Antibody Fv variants against a Burkholderia DUF6566 domain-containing protein

The target was a DUF6566 domain-containing protein from Burkholderia: MHKRIECHRDVFDGYEIIVESVQPAPGSTWMANVRVRKDGIESPRRYDFATEYETSDEATRAGIEIGRALVQSLRNAQRGID

The starting Fv, numbered sequentially along each chain (H: marks heavy, L: light, and no prefix the target), was: VH: QVQLQESGPGLVKPSETLSLTCTVSGFSVSRTALHWVRQAPGKGLEWLGVINRSGSTHYNTPFTSRLTISVDTSKNQFSLKLSSVTAADTAVYYCARVRVGYFQHWGQGTLVTVSS VL: EIVLTQSPDFQSVTPKEKVTITCRASQSVLIFLHWYQQKPDQSPKLLIKHANVLESGIPSRFSGSGSGTDFTLTINSLEAEDAATYYCQQDNDRIVTFGQGTKLEIK

Structure prediction before any mutation:
Amino acid sequence: MHKRIECHRDVFDGYEIIVESVQPAPGSTWMANVRVRKDGIESPRRYDFATEYETSDEATRAGIEIGRALVQSLRNAQRGID
Amino acid sequence: QVQLQESGPGLVKPSETLSLTCTVSGFSVSRTALHWVRQAPGKGLEWLGVINRSGSTHYNTPFTSRLTISVDTSKNQFSLKLSSVTAADTAVYYCARVRVGYFQHWGQGTLVTVSS
Amino acid sequence: EIVLTQSPDFQSVTPKEKVTITCRASQSVLIFLHWYQQKPDQSPKLLIKHANVLESGIPSRFSGSGSGTDFTLTINSLEAEDAATYYCQQDNDRIVTFGQGTKLEIK
Repeated sequence: MHKRIECHRDVFDGYEIIVESVQPAPGSTWMANVRVRKDGIESPRRYDFATEYETSDEATRAGIEIGRALVQSLRNAQRGID
Repeated sequence: QVQLQESGPGLVKPSETLSLTCTVSGFSVSRTALHWVRQAPGKGLEWLGVINRSGSTHYNTPFTSRLTISVDTSKNQFSLKLSSVTAADTAVYYCARVRVGYFQHWGQGTLVTVSS
Repeated sequence: EIVLTQSPDFQSVTPKEKVTITCRASQSVLIFLHWYQQKPDQSPKLLIKHANVLESGIPSRFSGSGSGTDFTLTINSLEAEDAATYYCQQDNDRIVTFGQGTKLEIK
């Protein structure tokens, strides 16, 4: 009931980055839950364990940063596989 | 702009409690998590624990029984207490602020020596 | 606990040479691995975040690569000021851990 979730999307290098900015209770800090998707297939969710954010916008920006790093890692791993 | 500064006694006797503060400027302690990291002379970095904005804490496993991290918002300070110290607790102690999982801001560090 | 093991522990290098430092995680940390430089009597300084993203103000001769368990920090043309100890750090677990460090010295 008291939980707030704000969903945001970004597109980077052909991947969809999905950020859920979560406020677990009114007045609490925000968390970023991140996953990436390509061709309808999603990665496991990634939570930011070490950082809490004051605002939804801060959590969203952090989540996009995490997501773009994940996409680059996934693309590098795919291109490095024989 | 964000600045962190550790302070406290440089010498602590064995079996006593090590007590440090981290004074924050350029940012409110109520708006950030704070981590403590230490480094024994000539050794590597060792993460001690964190206090989150919510007040919840997480400590590294060896320290769960001896470590307390707390916050005083009226003084814009974080505190560390480590009980029952031995010579193995001699180290430079850092407070550090995390952004998106990495330590972007570090204090200058303060050496604490545990000696008789 | 996720253990990070760096290689080598120590390396003596000539300026202008390429230097490679590795960090191996005991279990996957995905891309949540970061690199720090620490000079004597100074606090650590962030170099690379999220495996391969250069921190603002860090010279472009520094780069990072890897994901999962195997990571590399590269200095493409070593400068004398790069003599320091380098650490990797992970945050894919509630317990944060650092590698044991790699000390670089300049000949």

All structures and outcomes here are computed predictions, unverified by measurement.

The first round changed H:glycine 101 to alanine and H:tyrosine 102 to tryptophan. The glycine had a backbone hydrogen bond to Thr51, and the tyrosine a hydrogen bond to Glu65. This variant was predicted to bind far worse than the start and was dropped. No reliable pose emerged; either larger side chain may have crowded the interface.

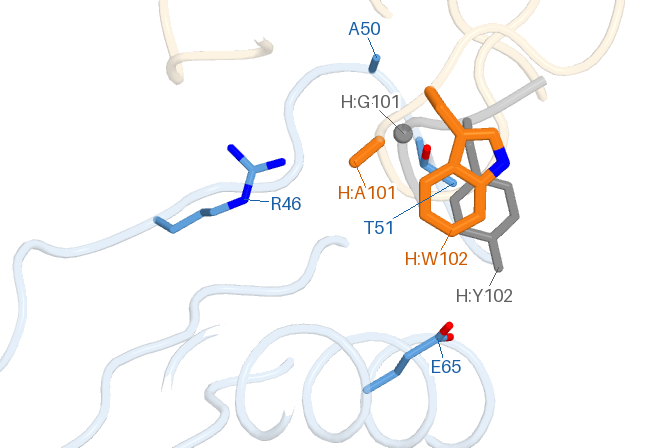
H:glycine 101 to alanine and H:tyrosine 102 to tryptophan, with old side chains gray, new ones orange, and target residues, including Thr51 and Glu65, blue. Here and below, any dashes link polar atoms that lie close in one sampled model; the discussion ignores those that don't recur across predictions.

Round two changed H:serine 54 to threonine and L:asparagine 92 to tyrosine. The serine had a backbone hydrogen bond to Glu52, while the asparagine only grazed Arg46 and Phe49. Modeling suggested that the pair greatly loosened binding, so the start remained the running best. The Fv could not be placed with confidence, leaving the cause open.

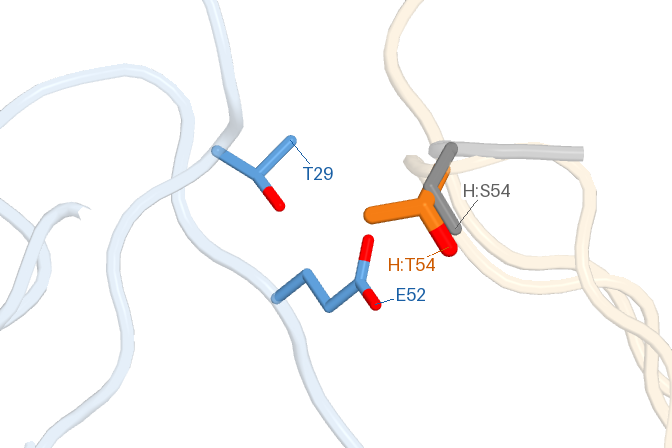
H:serine 54 to threonine, overlaid on the earlier pose, near Thr29 and Glu52.

Round three changed H:asparagine 52 to phenylalanine and H:arginine 53 to serine. The asparagine had rested against Glu52; the arginine lay on Thr29 and had a backbone hydrogen bond to Glu52. Predicted affinity came out far ahead, and both replacements were kept. H:Phe52 covered Ala50, Thr51 and Glu52, and H:Ser53 added a hydrogen bond to Glu52 alongside the backbone one, although H:Ser54 lost its own. Broader packing and a well-placed hydroxyl may both have helped.

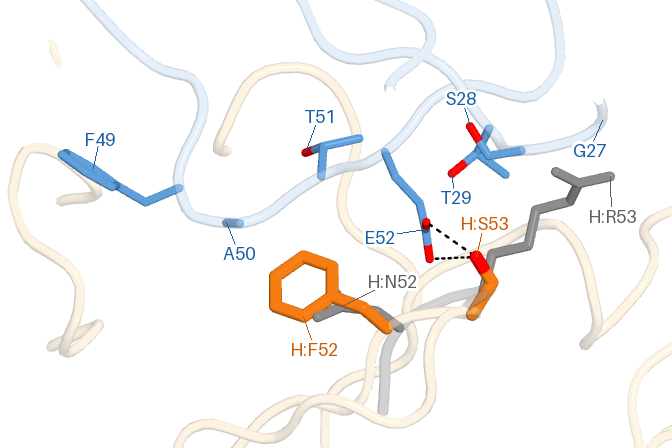
H:asparagine 52 to phenylalanine and H:arginine 53 to serine, near Thr29, Ala50, Thr51 and Glu52.

Round four changed H:phenylalanine 52 to glutamate and L:asparagine 92 to valine. The ring had spanned Ala50 to Glu52, and the asparagine brushed Arg46 and Phe49. The variant was predicted to bind far worse and was discarded. It had no dependable pose. Lost packing and repulsion from Glu52 were plausible causes, though the valine may have contributed.

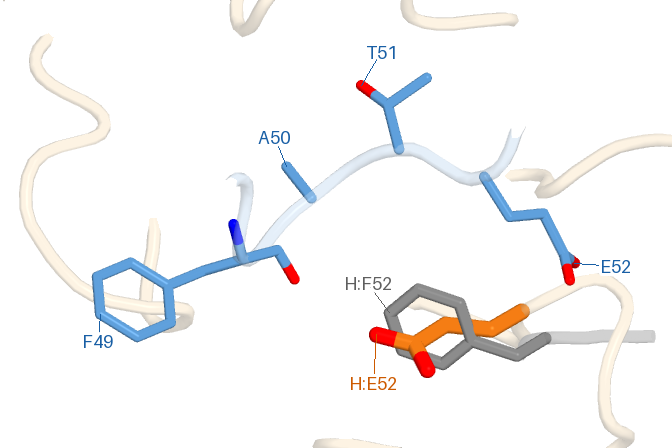
H:phenylalanine 52 to glutamate, overlaid on the earlier pose, near Ala50, Thr51 and Glu52.

Round five changed H:tyrosine 102 to isoleucine and L:lysine 49 to glutamate. The tyrosine had leaned on Glu65 and hydrogen-bonded to it; the framework lysine scarcely reached it. The model suggested much looser binding, and neither replacement was kept. No convincing complex formed, perhaps because the pair removed a hydrogen bond donor and brought negative charge near Glu65.

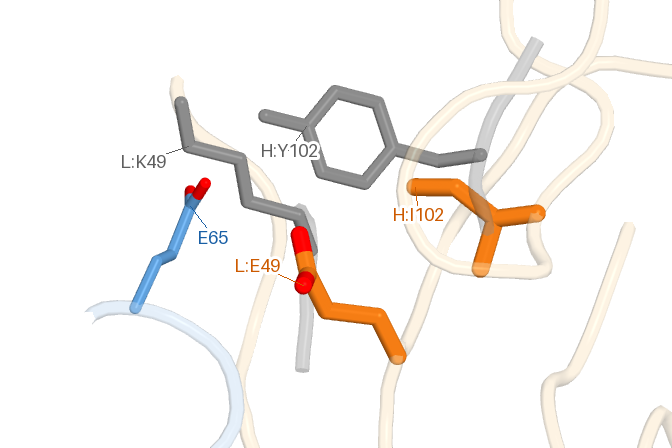
H:tyrosine 102 to isoleucine and L:lysine 49 to glutamate, near Glu65.

Round six changed H:serine 53, hydrogen-bonded to Glu52, to threonine. Computed affinity came out about even with the running best, so serine stayed. Threonine kept those bonds, packed against Glu52 and Thr29, and hydrogen-bonded to Thr29. Losses elsewhere may have offset this: H:Arg31 left Thr29, and H:Arg97 lost a salt bridge with Glu58.

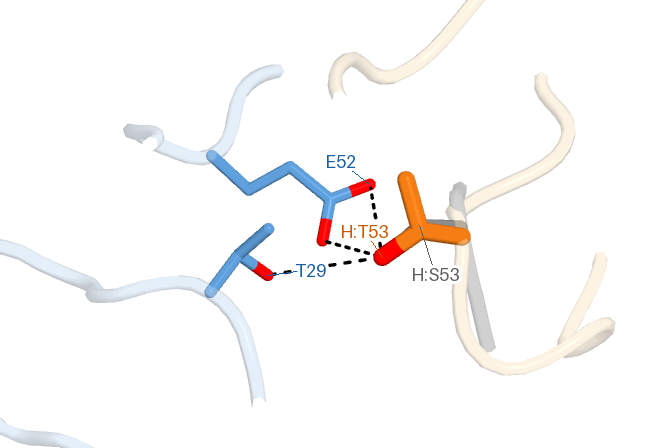
H:serine 53 to threonine, near Thr29 and Glu52.

Round seven changed H:phenylalanine 52, lying across Ala50 to Glu52, to aspartate. This variant was expected to bind far worse and was set aside. No trustworthy pose was found. A short acid probably could not supply the ring's packing and was repelled by Glu52.

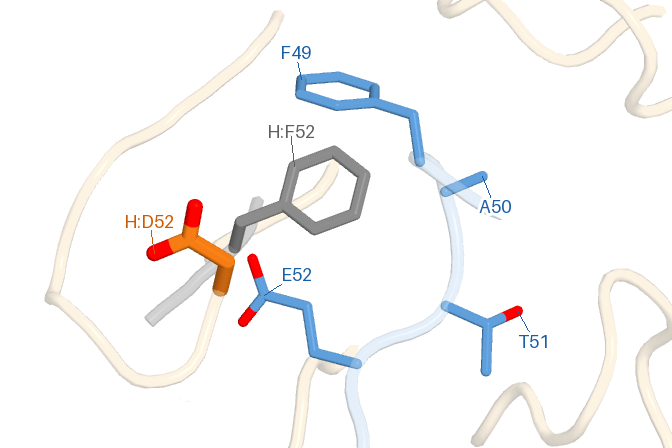
H:phenylalanine 52 to aspartate, near Ala50, Thr51 and Glu52.

Round eight changed H:valine 100 to alanine in CDR-H3. The valine had sat against the helical residues Ala62, Glu65 and Ile66. The modeled complex suggested tighter binding, making this the running best. H:Ala100 still touched Ile66 and gained a backbone hydrogen bond to Tyr53, while H:Val98 settled on Thr51 and L:His50 on Ile66. The smaller side chain apparently let the loop seat more closely.

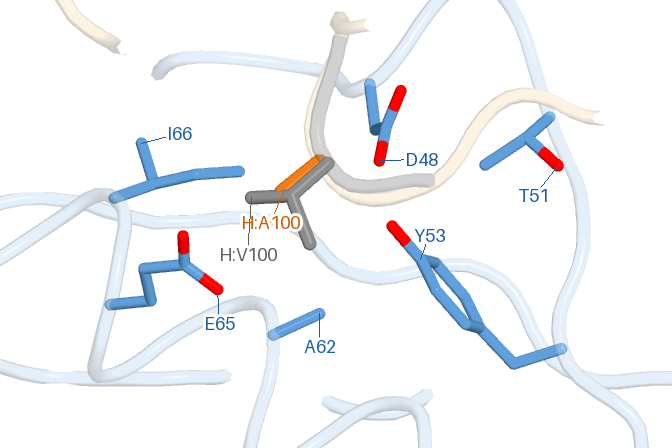
H:valine 100 to alanine, near Tyr53, Ala62, Glu65 and Ile66.

Round nine changed H:phenylalanine 52, still covering Ala50 to Glu52, to leucine. Predicted affinity came out behind, and phenylalanine stayed. Leucine reached only Glu52, and H:Val98 lost its hold on Thr51. Hydrophobicity alone seemed insufficient without the broad, flat ring.

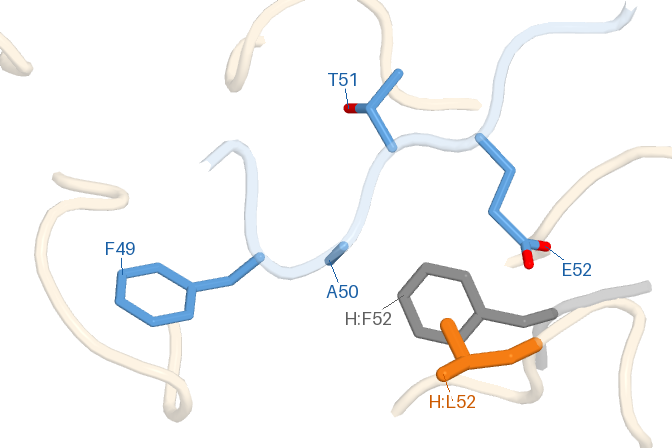
H:phenylalanine 52 to leucine, near Ala50, Thr51 and Glu52.

Round ten changed L:asparagine 92, by then hydrogen-bonded to Arg46, to tyrosine. The variant was predicted to bind better and was carried forward. L:Tyr92 made a backbone hydrogen bond to Arg46, which hardly explained the gain. The result cast suspicion on H:Thr54 in round two, although the surrounding design had since changed.

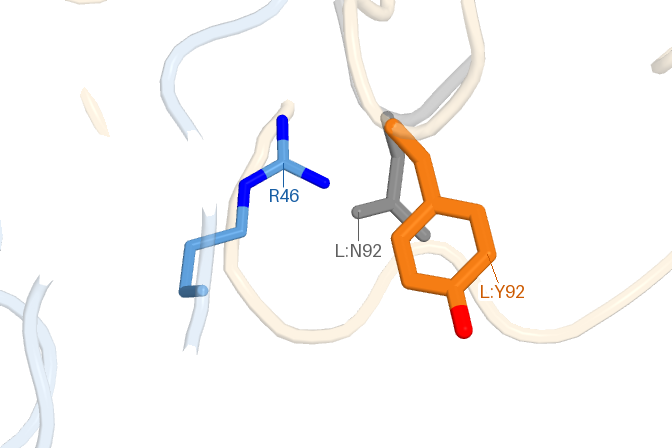
L:asparagine 92 to tyrosine, near Arg46.

Round eleven changed H:arginine 31 to tyrosine and L:isoleucine 31 to alanine. The arginine had touched Thr29 and Glu54 and hydrogen-bonded to the backbones of Gly27 and Glu54; the isoleucine lay on Ala69, Leu70 and Ser73. Modeling indicated tighter binding, and both were kept. H:Tyr31 retained the packing without the hydrogen bonds, L:Ala31 touched only Ala69, and L:Ser67 gained a hydrogen bond to Asn76. The light chain may have settled better along the helix, but neither replacement was tested alone.

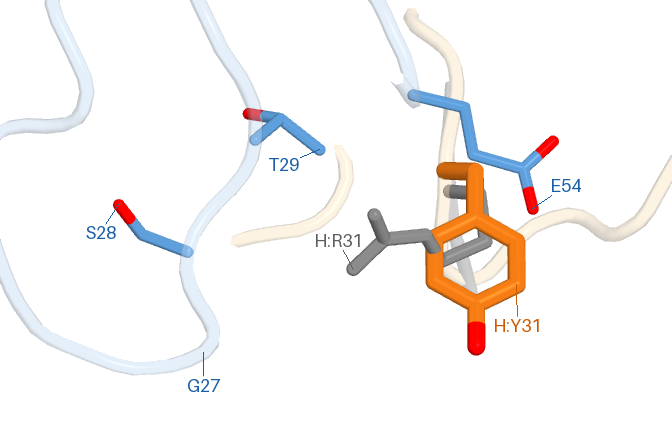
H:arginine 31 to tyrosine, near Gly27, Thr29 and Glu54.

Round twelve changed L:histidine 50, resting on Glu65 and Ala69 from CDR-L2, to arginine. Computed affinity fell behind the running best, so histidine stayed. Arginine kept that packing and added both a salt bridge with Glu65 and a hydrogen bond to its backbone. These contacts did not explain the loss.

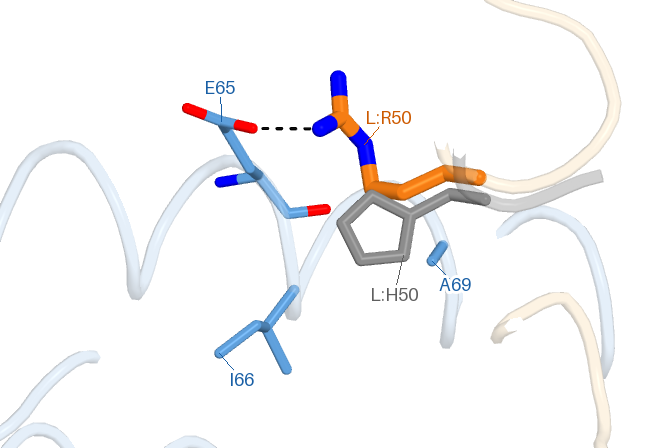
L:histidine 50 to arginine, near Glu65, Ile66 and Ala69.

Round thirteen changed H:alanine 33, which had a backbone hydrogen bond to Glu52, to arginine. This CDR-H1 variant was predicted to bind worse and was dropped. Arginine lay against Thr51 and Glu52 and formed a salt bridge with the latter, but the backbone bond disappeared. That bond may have been worth more than the charge pair.

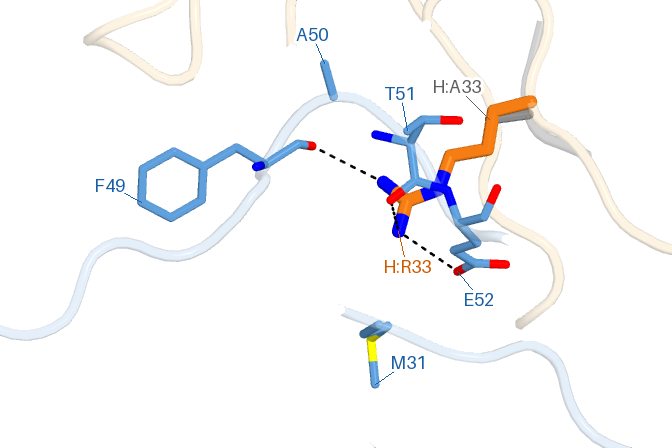
H:alanine 33 to arginine, near Thr51 and Glu52.

Round fourteen changed H:phenylalanine 52 to methionine and L:alanine 31 to asparagine. The ring had covered Ala50 to Glu52, and the alanine touched Ala69. The modeled complex suggested looser binding, and neither was kept. H:Met52 missed Thr51, H:Val98 lost its backbone bond there, and L:Asn31 spread over Ala69, Gln72 and Ser73. The poorer contact with Thr51 echoed the leucine variant, though either replacement could have been responsible.

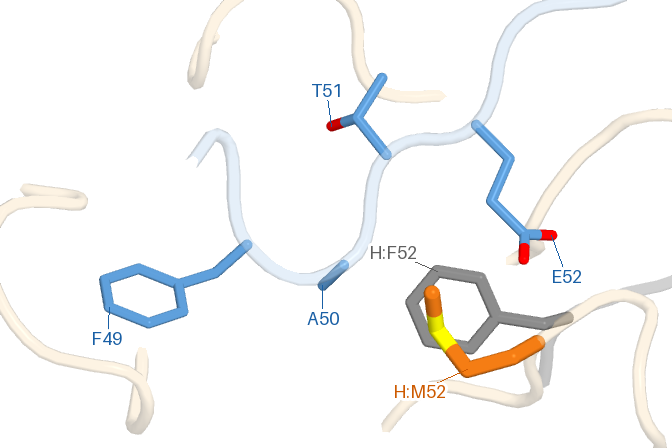
H:phenylalanine 52 to methionine, near Ala50, Thr51 and Glu52.

Round fifteen changed L:lysine 49, in marginal contact with Glu65, to histidine. Predicted affinity came out roughly even, and lysine stayed. Histidine also only skimmed Glu65, so this position probably contributed little with either residue.

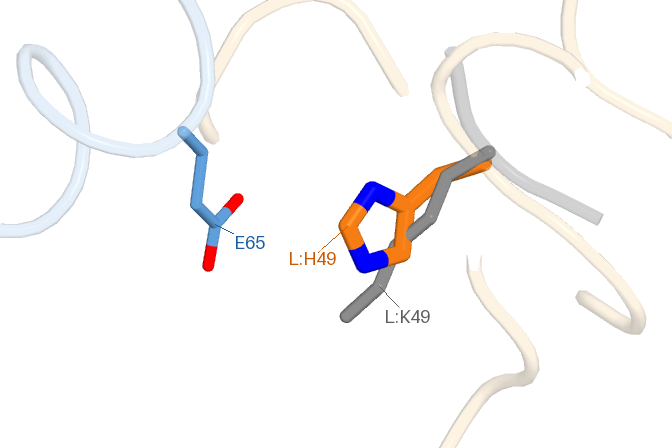
L:lysine 49 to histidine, near Glu65.

Round sixteen changed H:serine 53, hydrogen-bonded to Glu52, to histidine. The variant was expected to bind about the same, and serine was retained. Histidine preserved the bonds and added packing against Thr29 and Glu52. As with threonine, the extra bulk seemed to bring little.

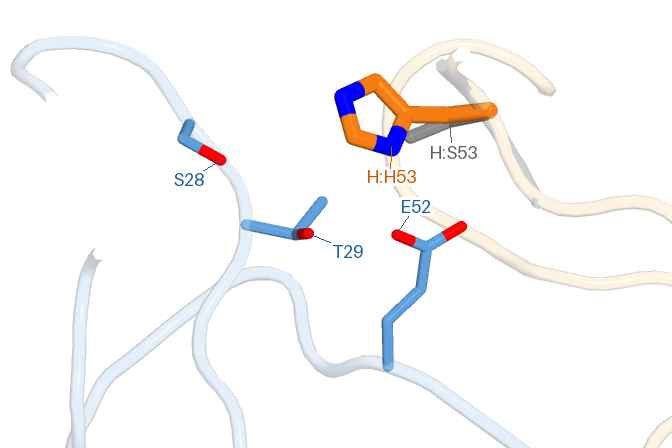
H:serine 53 to histidine, near Thr29 and Glu52.

The best design overall came from round eleven and was predicted to bind far better than the start. It carried H:Tyr31, H:Phe52, H:Ser53, H:Ala100, L:Ala31 and L:Tyr92: VH: QVQLQESGPGLVKPSETLSLTCTVSGFSVSYTALHWVRQAPGKGLEWLGVIFSSGSTHYNTPFTSRLTISVDTSKNQFSLKLSSVTAADTAVYYCARVRAGYFQHWGQGTLVTVSS VL: EIVLTQSPDFQSVTPKEKVTITCRASQSVLAFLHWYQQKPDQSPKLLIKHANVLESGIPSRFSGSGSGTDFTLTINSLEAEDAATYYCQQDYDRIVTFGQGTKLEIK

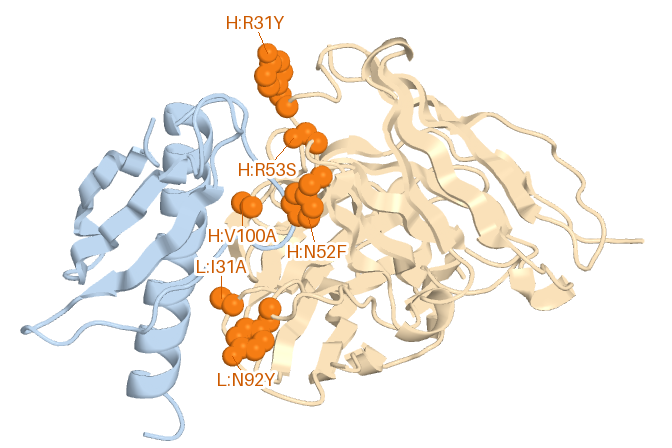
The final complex, with the target pale blue, the binder pale orange, and side chains that differ from the start as orange spheres.

Along the target loop from Ala50 to Glu54, the predictions favored an aromatic ring at H:52 and a hydrogen-bonding side chain at H:53, where serine, threonine and histidine served similarly. They favored alanine at H:33 and H:100, which joined H:Val98 in backbone hydrogen bonding to that loop. H:Tyr102, L:Phe32 and L:His50 carried the contact with the helix from Glu65 to Leu70, while L:Asp91 and L:Tyr92 held Arg46. Tyrosine at H:31 and alanine at L:31 were favored as a pair.

The predictions argued against acids at H:52 and, less strongly, leucine there. They also disfavored arginine at H:33 or L:50, despite the salt bridges to the target's glutamates. Replacements at H:Ser54, H:Gly101 and H:Tyr102, and glutamate at L:49, looked risky, though each was tried only alongside another change.